# Nanobody variants against a Phaeodactylibacter ribosomal subunit interface protein

Target, the ribosomal subunit interface protein from Phaeodactylibacter: MKVQVNSTFEVNEYLNGVIEEKVSKLANYSDRITEAEVYLKIGEKRHRQPEDQIVELRLTVPGHTFFAEDHSDAFEKAVAGAADKVKRQLLKYKEQVTNHH

Starting nanobody, numbered sequentially along the chain: QVQLVESGGGMVQPGGSLRLSCAASGFPLVDRQNSWVRRAPGKGPEWVSTITRGSTVINYADSVKGRFTISRDNAKNTLYLQMNSLKPEDTALYYCAARDPPTGETHWGQGTQVTVSS

This is the structural model for those sequences.
């Protein structure tokens, strides 16, 4: 599965490796994924706001799109958090489809 | 001998399209992270897009999202940048780069000029 990433900055190989590990492996839970889109954002810094690195993840299957977001003091953590949230949605959706047989 | 040669630049009107090519010799592009970087007149380098080893992850700058597409033909050892819906702000000298992540060494081409003007 290929993953498209959007950001204002060049993504280093370490972060791309984490994205690949956490997001591409969502294909292990469904063979119907058609698109995976990751948006890397830096939130506006405010006084006493330490977690300004935001990841939005959009995962598309035929007829449905899953979306989650997470934020942290590191993109690697936010990627993992967003991917975990989408994984839970995907598994719940898969259960619902299976239970309607 | 490592060499990267860009081509496909030119003059185009706003809304037009161009396809840039970067032919590599001396090493396989697929074994490295490959990028497009541009330099507009009077400005520093601006990263545009990256394709990872094995083509599993693709990165775009927000400024080109939905308009530009990076790709790689491993058989031709060539990196591409398809540029659609071009704007005057896209006017720049476009370079391809192949980065060796273990060493941090970057190989650059000479650049190809893109000019978007009415």
């Amino acid at each position: 599965m290929k993953v498209q990433v959007n950001s204002t900055f060049e993504v280093n190989e370490y972060l791309n490796g984490v994205i690949e590990e956490k997001v591409s492996k969502l294909a292990n839970y469904s063979d119907r994924i058609t698109e995976a889109e990751v948006y890397l954002k830096i939130g506006e810094k405010r006084h006493r706001q330490p977690e300004d690195q935001i990841v939005e993840l959009r995962l598309t299957v035929p007829g449905h799109t899953f979306f989650a977001e997470d934020h942290s003091d590191a993109f690697e953590k936010a990627v993992a958090g967003a991917a975990d949230k989408v994984k839970r949605q995907l598994l719940k959706y898969k259960e619902q489809v299976t239970n309607h047989h | 001998q490592v060499q990267l040669v860009e081509s496909g630049g030119g003059m185009v009107q706003p809304g037009g399209s161009l396809r840039l090519s970067c032919a590599a010799s001396g090493f396989p592009l697929v074994d490295r992270q490959n990028s497009w970087v541009r330099r507009a007149p009077g400005k520093g380098p601006e990263w545009v897009s990256t394709i990872t080893r094995g083509s599993t992850v693709i990165n775009y700058a927000d400024s080109v999202k939905g308009r530009f597409t990076i790709s790689r033909d491993n058989a031709k050892n060539t990196l591409y940048l398809q540029m659609n819906s071009l704007k005057p702000e896209d006017t720049a000298l476009y370079y391809c780069a192949a980065r060796d992540p273990p060493t941090g060494e970057t190989h650059w081409g000479q650049g190809t000029q893109v000019t978007v003007s009415s």

All structures and binding effects here are computed rather than measured, and may be mistaken.

1. V57N, in the binder's CDR2, gives a predicted loss against the starting design. V57 rests against target E20, whereas the asparagine variant cannot be placed on the target with confidence. A polar amide may be a poor replacement for valine's compact nonpolar surface. The starting sequence remains the working design.

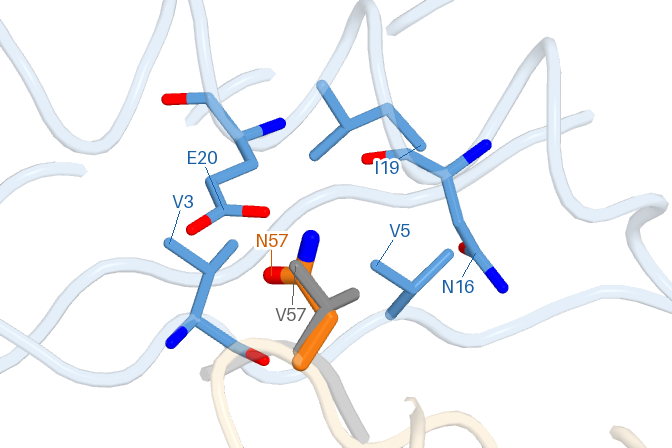
V57N laid onto the earlier design's pose, with the old side chain in gray, the new one in orange and target V3, V5, N16, I19 and E20 in blue. Each close-up shows one of several predicted models, with close polar atoms joined by dashes; the description keeps to bonds found in a majority of the models.

2. I58L, in CDR2, is predicted to bind far better. Both residues form backbone hydrogen bonds with target strand residues V3 and V5. Elsewhere, binder Q33 gains a hydrogen bond to the target V11 backbone, and the binder S55 backbone gains one to target K2. Leucine branches farther from the main chain, which may let the binder settle differently. I58L enters the working design.

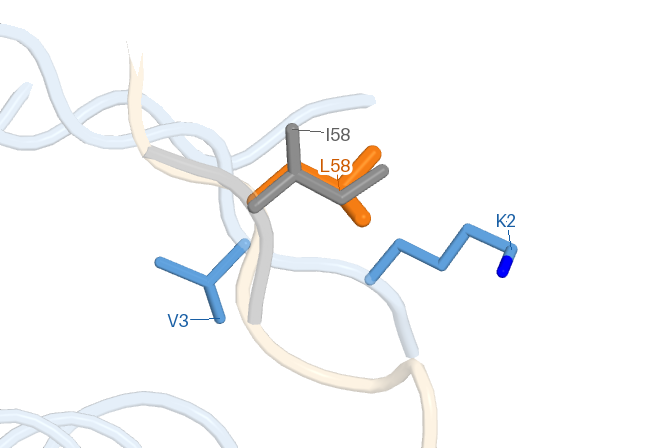
I58L with target K2 and V3.

3. Q33Y, in CDR1, brings a predicted loss. Q33 lies against target E13 and hydrogen-bonds to target N16 and the V11 backbone. Tyrosine touches E13 and N16 without either bond, and binder N59 loses contact with target V5. The ring may be too bulky for this spot at the start of the target helix. Q33 stays.

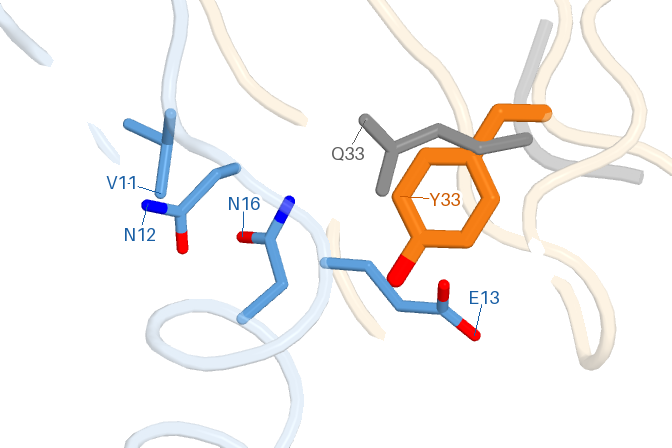
Q33Y beside target V11, N12, E13 and N16.

4. With N59D, in CDR2, the predicted loss is large. N59 sits against target V5 and V11 and hydrogen-bonds to N16, while the variant has no reliable bound structure. Aspartate lacks the amide's hydrogen-bond donor, and its charge is probably costly between two valines. N59 is retained.

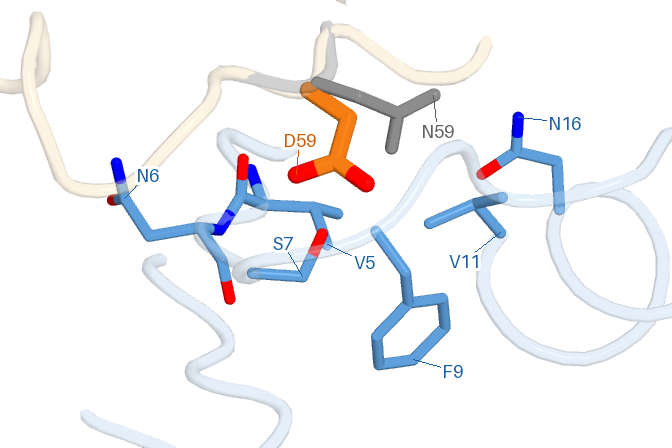
N59D laid onto the earlier design's pose, with target V5, N6, S7, F9, V11 and N16.

5. Q33P leaves predicted binding about the same. Proline keeps the contact with target E13 but gives up the hydrogen bonds to V11 and N16, and binder N59 again parts from target V5. Those bonds may be dispensable, or proline's rigidity may compensate for them. The working design is unchanged.

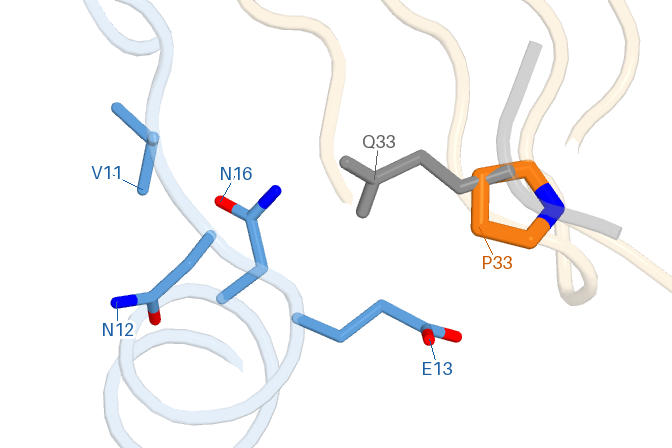
Q33P with target V11, N12, E13 and N16.

6. V57Q is predicted to bind far worse and is dropped. In the working design, V57 nestles against I19 and E20 of the target helix. With glutamine, the binder's placement becomes uncertain. Together with V57N, this suggests that the helix surface prefers a small hydrophobic partner to an amide.

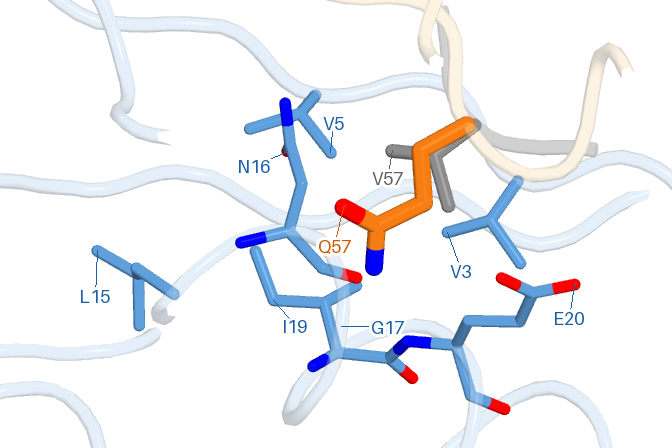
V57Q laid onto the earlier design's pose, with target V3, V5, L15, N16, G17, I19 and E20.

7. P102S, in CDR3, yields a predicted gain. Neither residue keeps a consistent contact with the target, but binder R32 gains a salt bridge with target E13, and binder Q33 adds a backbone hydrogen bond to the same glutamate. The effect is presumably indirect, perhaps through a more flexible CDR3 letting CDR1 adjust. P102S is carried forward.

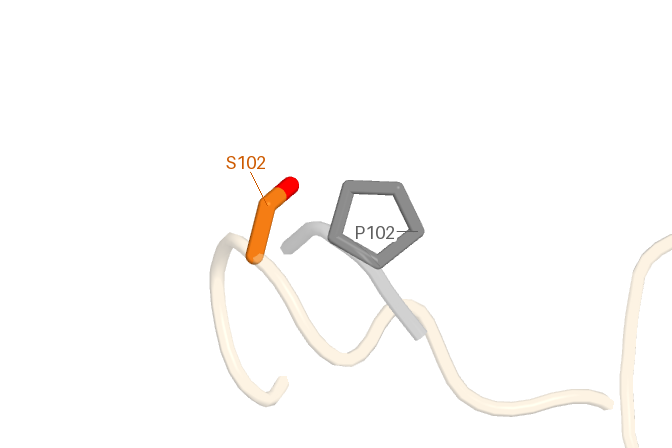
P102S, with no target residue near enough to be drawn.

8. For T56Y, in CDR2, the result is a predicted loss. Both residues pair with the backbone of target V3 and lean on target E20, but only threonine hydrogen-bonds to E20. Tyrosine's distant hydroxyl seems unable to stand in for that polar contact. T56 stays.

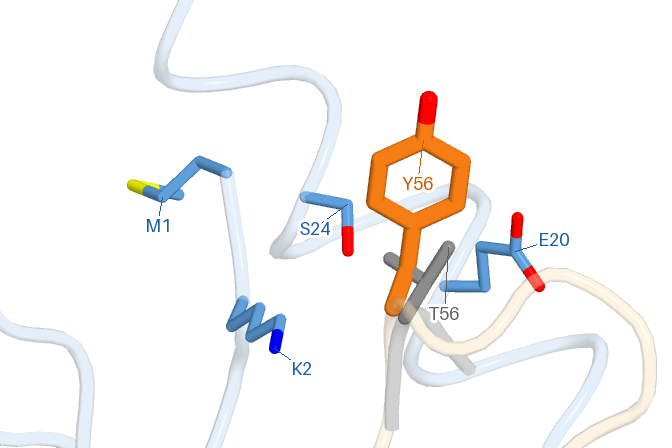
T56Y among target M1, K2, E20 and S24.

9. L58W produces a large predicted loss. L58 pairs with target V3 and V5 through its backbone, and no dependable arrangement of the complex emerges with tryptophan. The large indole may obstruct that strand pairing, though there are no trustworthy contacts to confirm it. Leucine is kept.

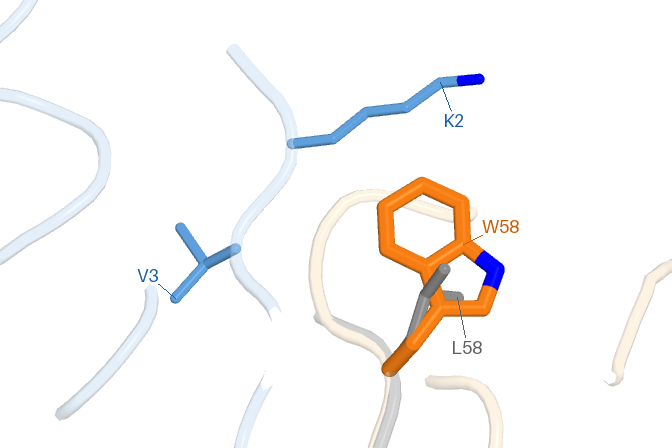
L58W with target K2 and V3.

10. L58E is predicted to bind worse. Glutamate keeps the backbone bonds to target V3 and V5 and adds a salt bridge with K2. Binder D62 also gains a hydrogen bond to target N6, and binder R99 a salt bridge with target E13, while the binder S55 backbone loses its bond to K2. The new polar contacts may not repay that loss and the cost of shedding water. The substitution is set aside.

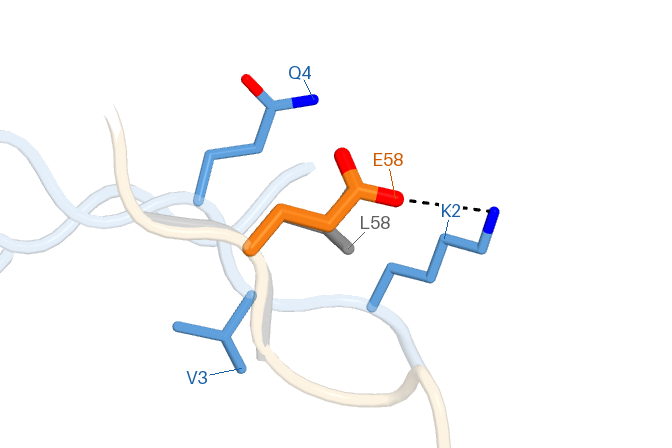
L58E beside target K2, V3 and Q4.

11. G54S, in CDR2, gives a predicted gain. Glycine makes no lasting target contact, whereas serine hydrogen-bonds to target E20, already a partner of binder T56. A carboxylate can accept several hydrogen bonds, so a second small donor plausibly explains the benefit. G54S joins I58L/P102S in the working design.

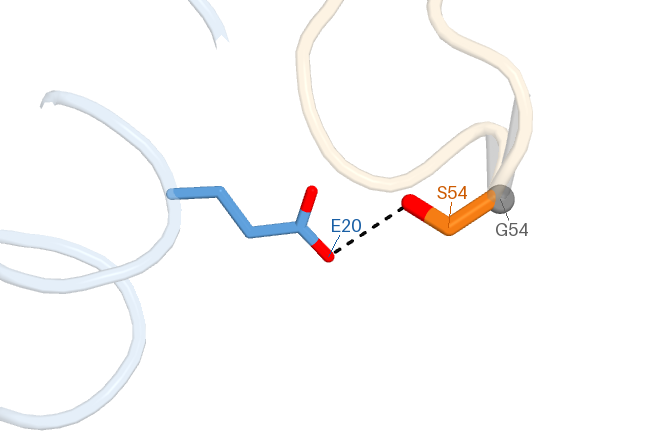
G54S with target E20.

12. Q33R leads to a predicted loss. Arginine forms a salt bridge with target E10 but abandons glutamine's contacts with V11, E13 and N16, and binder R32 loses its salt bridge with E13. The longer side chain appears to unsettle CDR1 around E13 by more than the new charge pair is worth. Q33 remains.

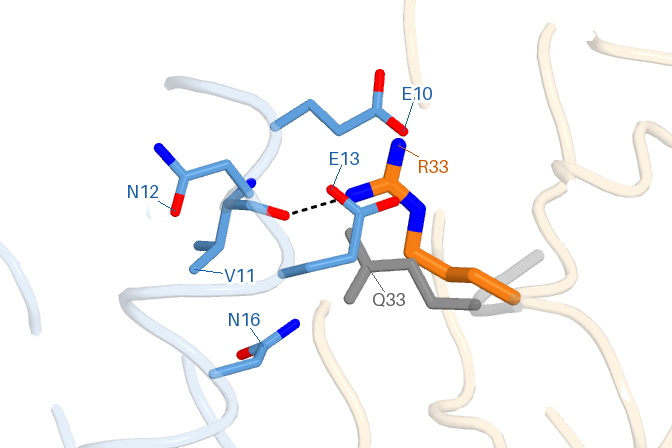
Q33R among target E10, V11, N12, E13 and N16.

13. The L58V variant is predicted to bind worse and is not kept. Valine preserves the backbone pairing with target V3 and V5 and adds a contact with Q4, but the bond from binder S55 to target K2 disappears. That bond is also absent with isoleucine and glutamate, suggesting that leucine helps position the neighbouring stretch of CDR2.

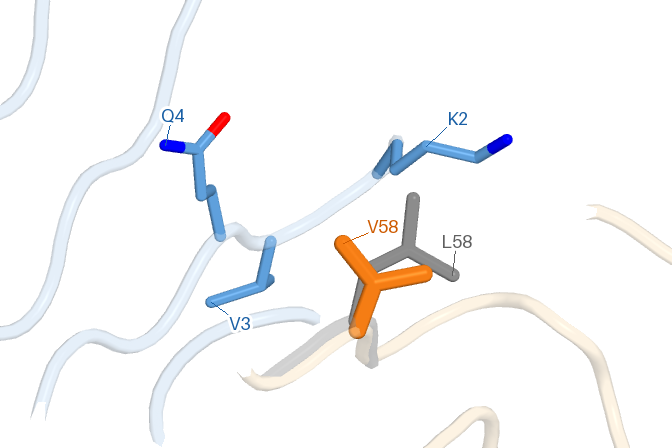
L58V with target K2, V3 and Q4.

14. T56R makes no appreciable difference to predicted binding. Arginine retains the backbone bond to target V3 and still lies against E20, replacing threonine's hydrogen bond to that glutamate with a salt bridge. One polar link seems to serve about as well as the other. The working design keeps T56.

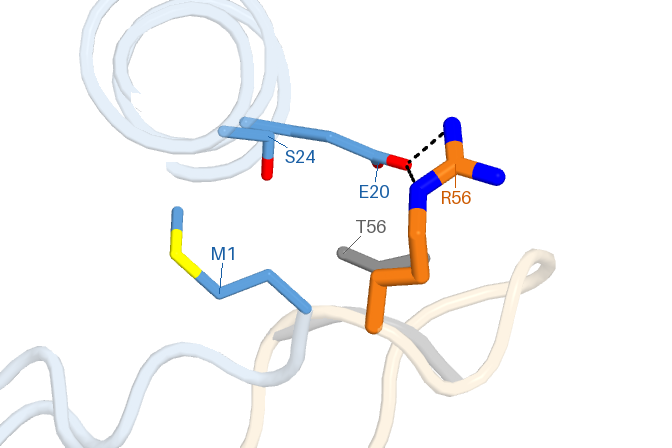
T56R beside target M1, E20 and S24.

15. S55V, in CDR2, comes out as a predicted loss. The S55 backbone hydrogen-bonds to target K2, whereas valine only grazes that residue. Because the lost bond belongs to the main chain, the branched side chain probably acts by changing the shape of the loop. S55 is retained.

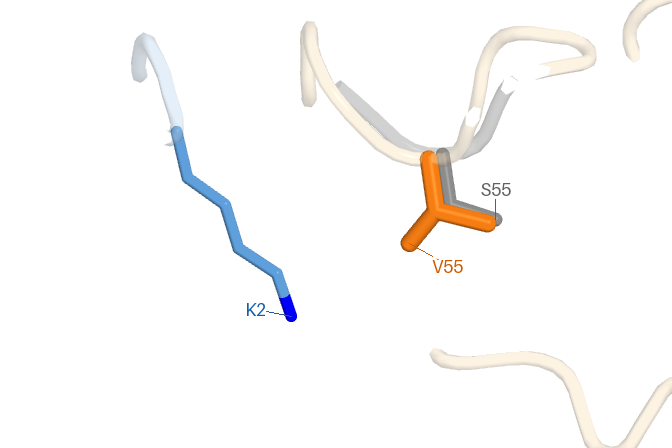
S55V with target K2.

16. With T56N, predicted binding is essentially unchanged. Asparagine lacks threonine's packing against target E20 but keeps the hydrogen bond to it, along with the backbone bond to V3. Across the variants at this position, a polar link to E20 appears to matter more than packing. T56 stays.

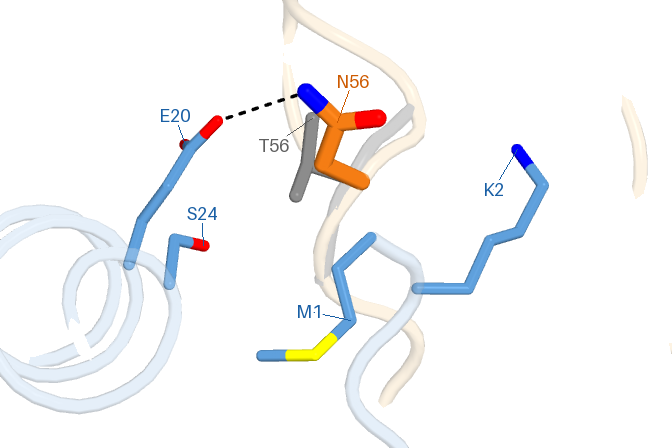
T56N among target M1, K2, E20 and S24.

The best design overall carries G54S/I58L/P102S. It has a confidently modelled interface and is predicted to bind far better than the starting nanobody.

Final sequence: QVQLVESGGGMVQPGGSLRLSCAASGFPLVDRQNSWVRRAPGKGPEWVSTITRSSTVLNYADSVKGRFTISRDNAKNTLYLQMNSLKPEDTALYYCAARDPSTGETHWGQGTQVTVSS

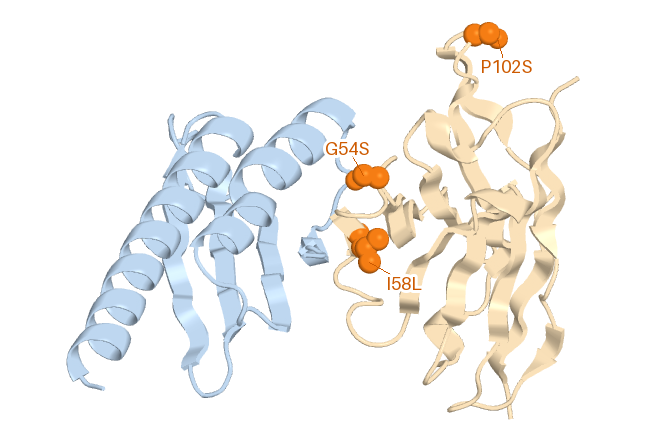
The whole final complex, with the target in pale blue, the binder in pale orange and the side chains of G54S/I58L/P102S as orange spheres.

The predictions favor a binder that pairs its backbone with the target's first strand, here through binder T56, L58, Y60 and D62 running along target V3, V5 and S7. Leucine is the best residue tried at 58. Binder 57 favors a compact hydrophobe, valine, against target I19 and E20, and binder 59 a neutral amide that fits against target V5 and V11 while bonding to N16. Binder framework residues add contacts that no variant tests, W47 with target F9 and E10, and K65 with target N6 and Y39.

Around this core, the predictions favor polar partners for two target glutamates. E20 takes serine at binder 54 and threonine, asparagine or arginine at 56, with S55 between them bonding to target K2. E13 takes binder R32 and Q33, apparently helped from a distance by S102, and proline is tolerated at 33 in the one background tested.

The predictions argue against amides at binder 57, aspartate at 59, tyrosine at 33 or 56, arginine at 33, valine at 55, and beta-branched, acidic or very large side chains at 58. An added salt bridge is not enough in itself, since none of those formed by substitutions at 33, 56 or 58 brings a predicted gain.